Nanobody mutations against a bacterial Replication initiator A N-terminal domain-containing protein

Target sequence: MTDYMTTTTELPPYFFFPWFLLDMGLTLTAKLAYALLLDRARLSQLNGWTDEAGRVYIIFPIEKIAEMLGKSMTTAKNVLAELEAAGLIERKRQQFSKPNHIYVKLPDGQKFSRP

Starting nanobody (VHH): QVQLVESGGALVQPGGSLRLSCAASGFDSEYSISRWYRQAPGKEREWVAYINSDIGYISYEDSVKGRFTISRDDARNTVYLQMNSLKPEDTAVYYCAKNYLDEDYNETESWGQGTQVTVSS

Computed backbone of the complex, before any changes:
């Protein structure tokens, strides 16, 4: 069941989709994945998941990323590789068969324009 | 759900020592961050110490560096705060907090009820 947005409507939970993603030569799945990973990184930031250099990181296994995207494991792997090649994430391998730490990175330009 | 119970708070003289304990029960995550906070009468709660068990990183608020030591005993699922060279300024209710990932890797936070530390002559 749906209803019209009115002057008193409270918006449902949402996450940010940064404007710079629209102009990047990324697949739509990679753009969505980045936005979702950025939202997860905001939680890590609030909850204190930082390395000794103060960089925020995510612990989120690739199986959970695939599940979050509604895609196969192969697609999730390709999406993460695409984001890493674009410089938007960095993955740091952990020892002892643990999930990688994922660092979400933002473009250097602090000045973001809307079309 | 993790439950936290602090213990070890007491009345001590200046220069004394105490060890606070923060025992965790319930689901225990391999990935956790533990913090100690304190709140003195009439003041805002302030951070004291931090341990990230995932990467083995520890940090302290400046006024307690060299006097307080945070540590973890994995076998007892307990985080400690060893407090040495106690000063009247350390008088507060001390709280522990744990941020952890549940079995679905969702972020979760738990707090203890606090333990009173009083430093007076």
């Amino acid at each position: 069941m749906t209803d019209y947005m009115t002057t008193t409507t409270e918006l449902p939970p949402y996450f940010f989709f940064p404007w710079f993603l629209l102009d990047m030569g990324l697949t739509l799945t990679a753009k969505l994945a980045y936005a979702l990973l950025l939202d997860r990184a905001r939680l890590s930031q609030l909850n204190g998941w930082t390395d000794e250099a103060g960089r925020v990181y995510i612990i989120f296994p690739i199986e959970k990323i695939a599940e979050m995207l509604g895609k196969s494991m192969t697609t999730a792997k390709n999406v993460l590789a695409e984001l890493e090649a674009a410089g938007l994430i960095e993955r740091k391998r952990q020892q002892f068969s643990k999930p990688n730490h994922i660092y979400v990175k933002l473009p250097d330009g602090q000045k973001f324009s809307r079309p | 759900q993790v439950q936290l119970v602090e213990s070890g708070g007491a009345l001590v003289q200046p220069g004394g020592s105490l060890r606070l304990s923060c025992a965790a029960s319930g689901f225990d995550s391999e990935y956790s961050i533990s913090r100690w906070y304190r709140q003195a009468p009439g003041k805002e709660r302030e951070w004291v110490a931090y341990i990230n068990s995932d990467i083995g990183y520890i940090s302290y608020e400046d006024s307690v560096k060299g006097r307080f030591t945070i540590s973890r005993d994995d076998a007892r699922n307990t985080v400690y705060l060893q407090m040495n060279s106690l000063k009247p300024e350390d008088t507060a209710v001390y709280y522990c907090a744990k941020n952890y990932l549940d079995e679905d890797y969702n972020e979760t936070e738990s707090w203890g009820q606090g333990t009173q530390v009083t430093v007076s002559s």

The site on this Replication initiator A N-terminal domain-containing protein comprised helical residues R40, L43, S44, N47 and K64, loop residues G48 to E52, Y57 to P61, K98 and P99, and strand residue H101. Numbering is sequential along each chain, not an antibody scheme. All structures and binding effects were computed, not measured.

The first mutant, Y105D in CDR3, was predicted to hurt binding. The tyrosine had rested against target I59, F60, P61 and P99. Aspartate kept only P61 and the backbone hydrogen bond to target R40. New hydrogen bonds to target K64 appeared nearby, but the salt bridges to target K64 and K98 went. A small, charged group was probably a poor cover for this nonpolar patch.

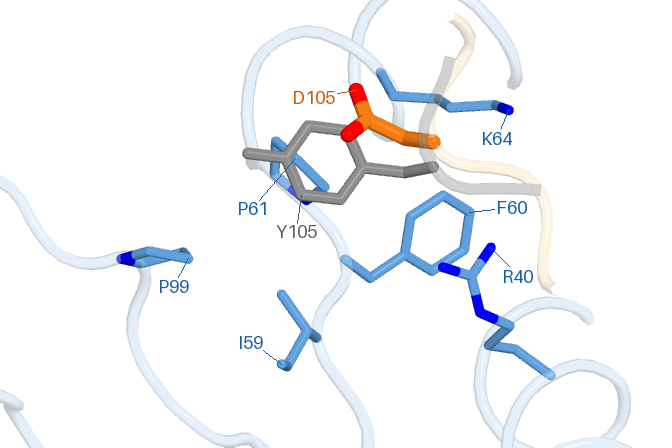
Y105D near target I59, F60, P61 and P99, with the old side chain gray, the new one orange and target residues blue. These views use one predicted model apiece and draw its polar contacts as dashes; the text counts only contacts that most of the models share.

With D54M in CDR2, the modelled binder gripped the target worse than the start. Aspartate had hydrogen-bonded to target Y57 and H101, whereas methionine found no lasting partner. That pair seemed to call for a good hydrogen-bond acceptor.

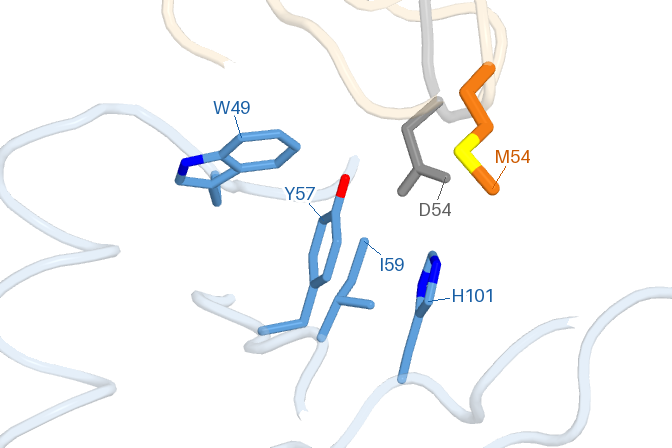
D54M beside target Y57 and H101.

The next change was N99L in CDR3, and predicted binding declined. Leucine lay against target N47 and W49 but could not make asparagine's hydrogen bond to N47, and binder Y31 lost touch with target W49. The new packing apparently did not repay those losses.

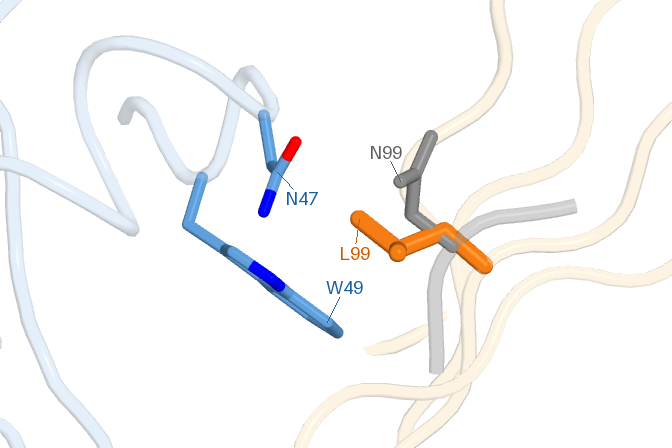
N99L beside target N47 and W49.

Adding N52D in CDR2 made computed binding far weaker. Asparagine had hydrogen-bonded to target Y57 and the T50 backbone. The mutant could not be placed reliably on the target, so any explanation is tentative: aspartate cannot donate a hydrogen bond as the amide can, and target D51 and E52 may have repelled it.

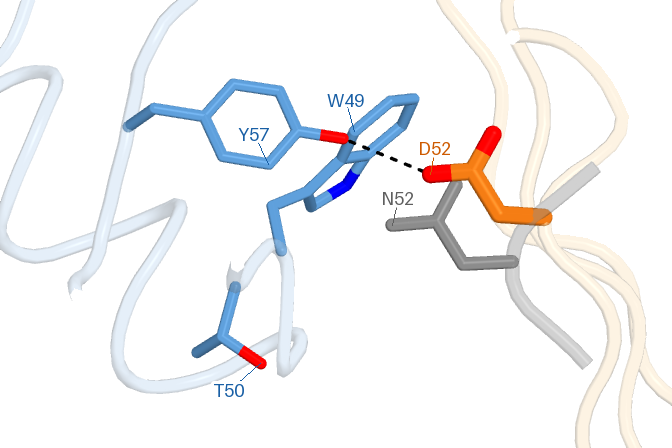
N52D with target W49, T50 and Y57.

Y105I/E107V in CDR3 seemed to diminish predicted affinity sharply, and again no trustworthy bound arrangement emerged. The pair removed both the ring covering the target's I59 to P61 stretch and the glutamate that hydrogen-bonded to target N47 and W49. Neither mutation could be blamed individually.

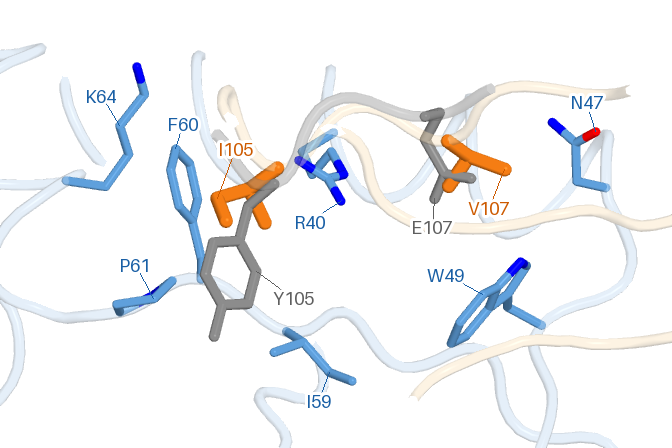
Y105I/E107V with target N47, W49, I59, F60 and P61.

In the I33L variant, the modelled interaction was weakened. This CDR1 residue still sat against target G48 and W49, but binder N99 lost its hydrogen bond to target N47, and binder E107 left target L43. Moving the side-chain branch may have nudged the neighbours. The start remained the running best.

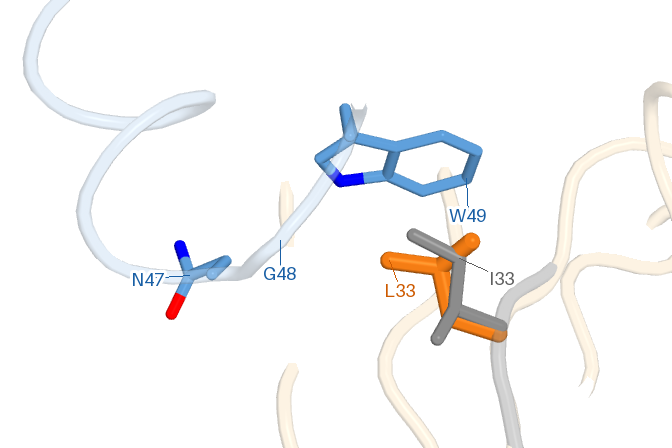
I33L beside target N47, G48 and W49.

Y57R in the binder's CDR2 was predicted to help binding. Tyrosine had only leaned on target E52. Arginine kept that contact and added hydrogen bonds to the side chain and backbone of target T50. Its reach and donor groups plausibly suited this loop, as did a positive charge near acidic residues, although no salt bridge appeared. This became the running best.

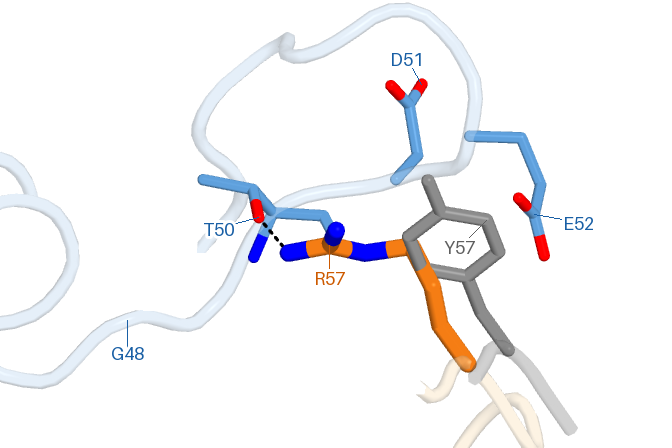
Binder Y57R beside target T50, D51 and E52.

With R35M/E107Y added, the binder was predicted to grip the target better. In CDR1, methionine gave up arginine's hydrogen bond to the target N47 backbone and only grazed that residue. In CDR3, tyrosine traded glutamate's hydrogen bonds to target N47 and W49 for bonds to S44 and the R40 backbone, while lying against R40, L43, S44 and W49. Fuller coverage of the helix is a plausible reason, but neither mutation was tested alone. Both were carried forward.

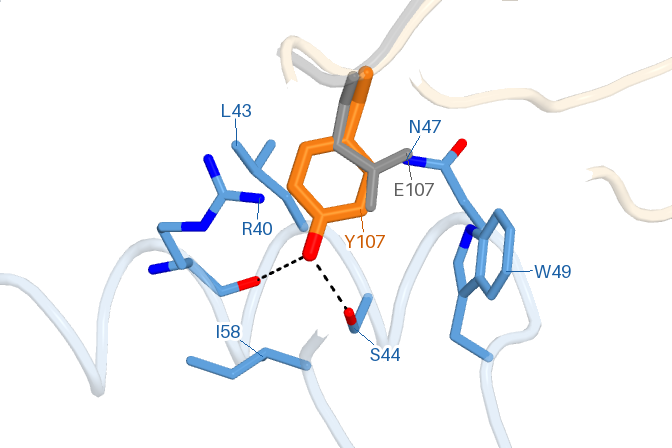
E107Y among target R40, L43, S44 and W49.

T108R was then made in CDR3, and the computed outcome was an improvement. Neither threonine nor arginine held a contact with the target, though binder N99 gained a hydrogen bond to the target N47 backbone. The effect may have been indirect, and the contacts did not settle it. T108R joined the running best.

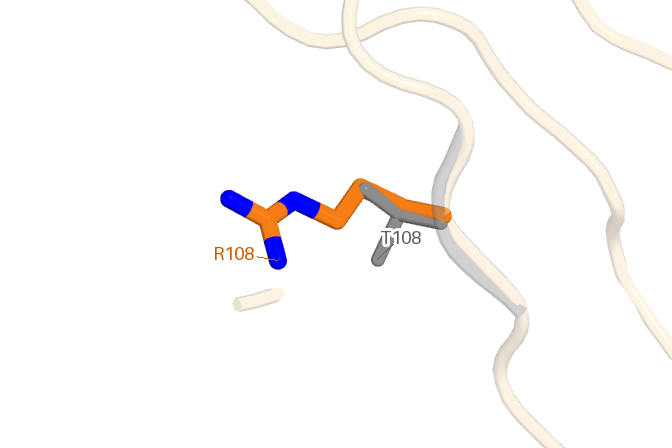
T108R, with no target residue near enough to be drawn.

Adding I55P in CDR2 made expected binding much weaker. Isoleucine had nestled against target D51 and Y57, while proline scarcely reached Y57. Neighbouring binder D54 lost its hydrogen bond to that tyrosine, and some CDR3 contacts went too. Proline restricts the backbone and lacks an amide hydrogen, so it may have distorted the loop.

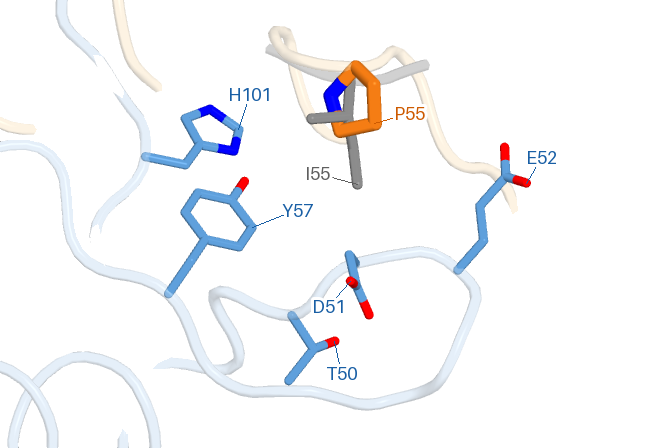
I55P near target D51, Y57 and H101.

N99S appeared to lower predicted affinity. Serine hydrogen-bonded to target W49 but abandoned N47, and binder I33 came away from target G48. Together with N99L, this suggested that the position needed both the reach and the polarity to bond with target N47.

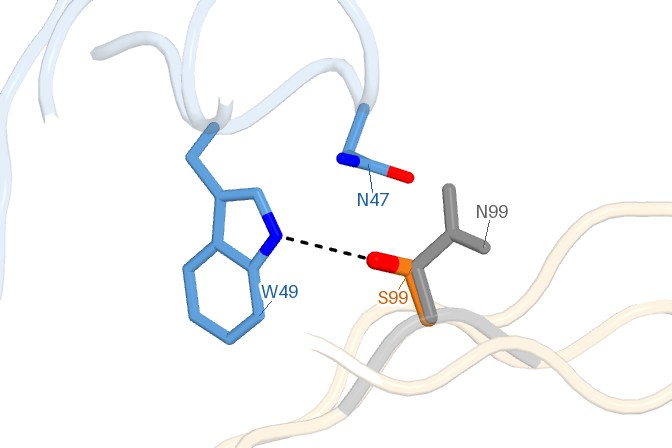
N99S beside target N47 and W49.

In the Y105W variant, modelled binding strength was about preserved. Tryptophan covered the same target residues as tyrosine, as another aromatic ring might be expected to. Binder D104 lost its salt bridge to target K64, and binder N99 its bond to the target N47 backbone, without evident net cost. The running best kept Y105.

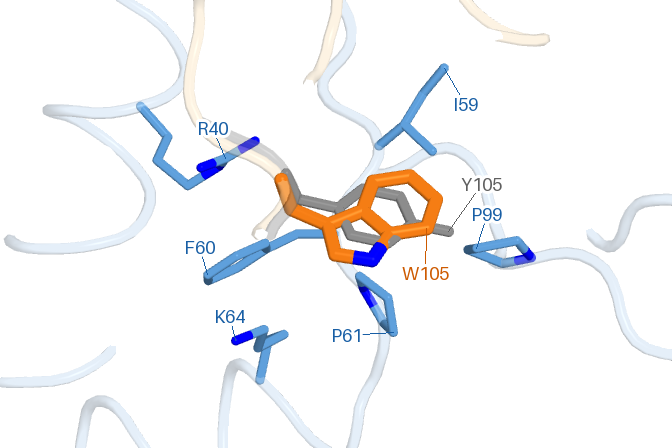
Y105W against target I59, F60, P61, K64 and P99.

I55L looked binding-neutral in the prediction. Leucine maintained the packing against target D51 and Y57 that proline had largely lost, which probably explained the tolerance, even though CDR3 shed some contact with target N47 and K64. It was not carried forward.

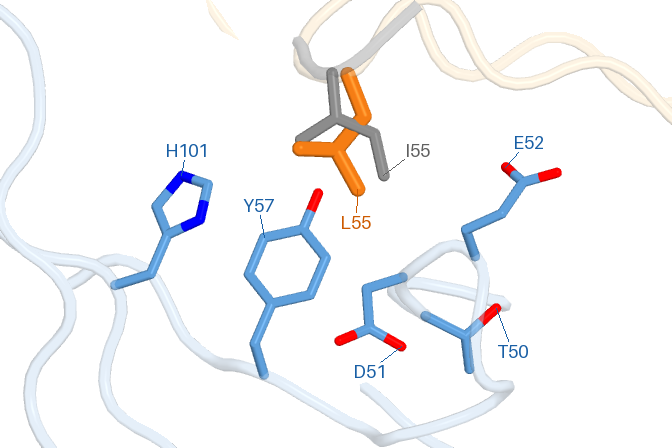
I55L near target D51 and Y57.

With Y105F, the computed grip was about the same. Phenylalanine no longer touched target K64 but still covered I59, F60, P61 and P99, suggesting that the ring mattered more than the hydroxyl. The running best was unchanged.

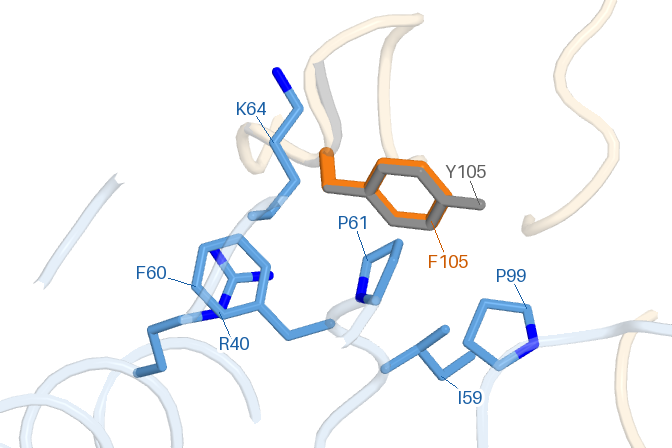
Y105F against target I59, F60, P61 and P99.

Another mutant carried I33V/D104W, and predicted binding declined. The shorter valine kept target W49 but lost G48. In CDR3, tryptophan merely brushed target K64, where aspartate had formed a salt bridge. Binder R57 also lost its bond to the target T50 backbone. Either mutation could have been responsible.

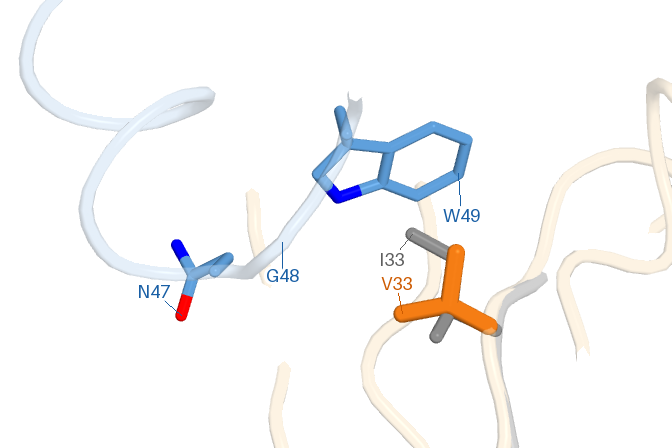
I33V beside target N47, G48 and W49.

Adding I33V/D104S to the running best was also predicted to weaken binding. Valine again missed target G48, and serine hardly met target K64, although binder N52 gained a bond to the target T50 backbone. Tryptophan's bulk therefore could not explain both results, but the shared valine and the missing charge could not be told apart.

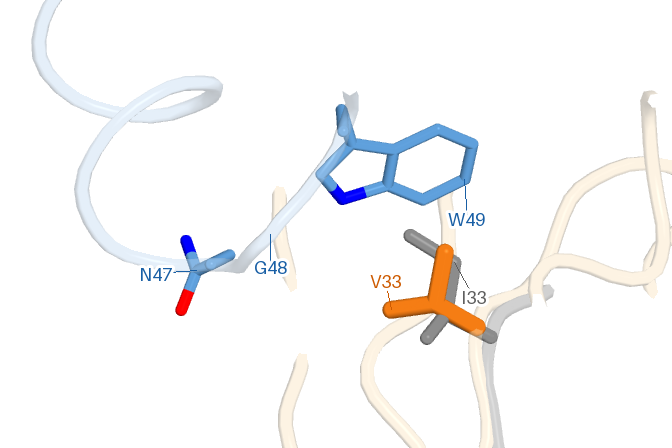
I33V from the I33V/D104S mutant, with target N47, G48 and W49.

The best design overall was R35M/Y57R/E107Y/T108R, with a confidently modelled interface and far better predicted binding than the start.

Its sequence: QVQLVESGGALVQPGGSLRLSCAASGFDSEYSISMWYRQAPGKEREWVAYINSDIGRISYEDSVKGRFTISRDDARNTVYLQMNSLKPEDTAVYYCAKNYLDEDYNYRESWGQGTQVTVSS

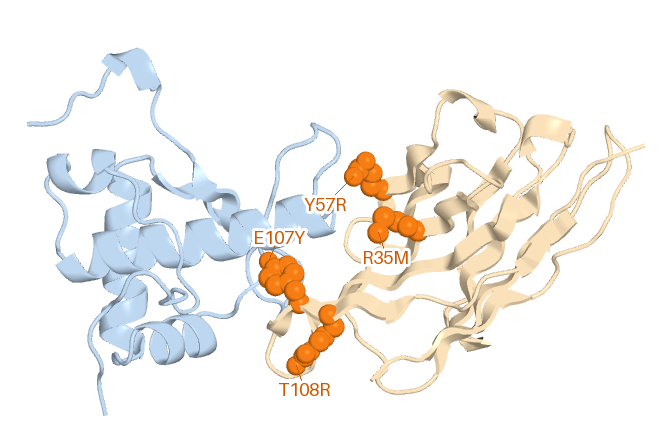
The whole final complex, with the target pale blue, the binder pale orange and side chains that differ from the start as orange spheres.

For this target, the predictions favored an aromatic ring at binder position 105 over target I59, F60, P61 and P99, with tyrosine, phenylalanine and tryptophan about equal. They favored isoleucine at 33 against target G48 and W49, and isoleucine or leucine at 55 against target D51 and Y57. The preferred polar binder residues were N52 for target Y57, D54 for target Y57 and H101, R57 for target T50, and N99 for target N47. Binder Y107 along the target helix was favored in combination with M35, and R108 was favored despite lacking a steady contact. Binder D104 opposite target K64 looked worth keeping, though its contribution was never isolated. Binder E30, Y31, Y50 and L101 also made contacts but were not varied.

The predictions argued against giving up the ring at binder position 105, putting aspartate at 52 or proline at 55, and replacing the hydrogen-bonding side chains at 54 and 99. At 33, they disfavored even the modest step to leucine.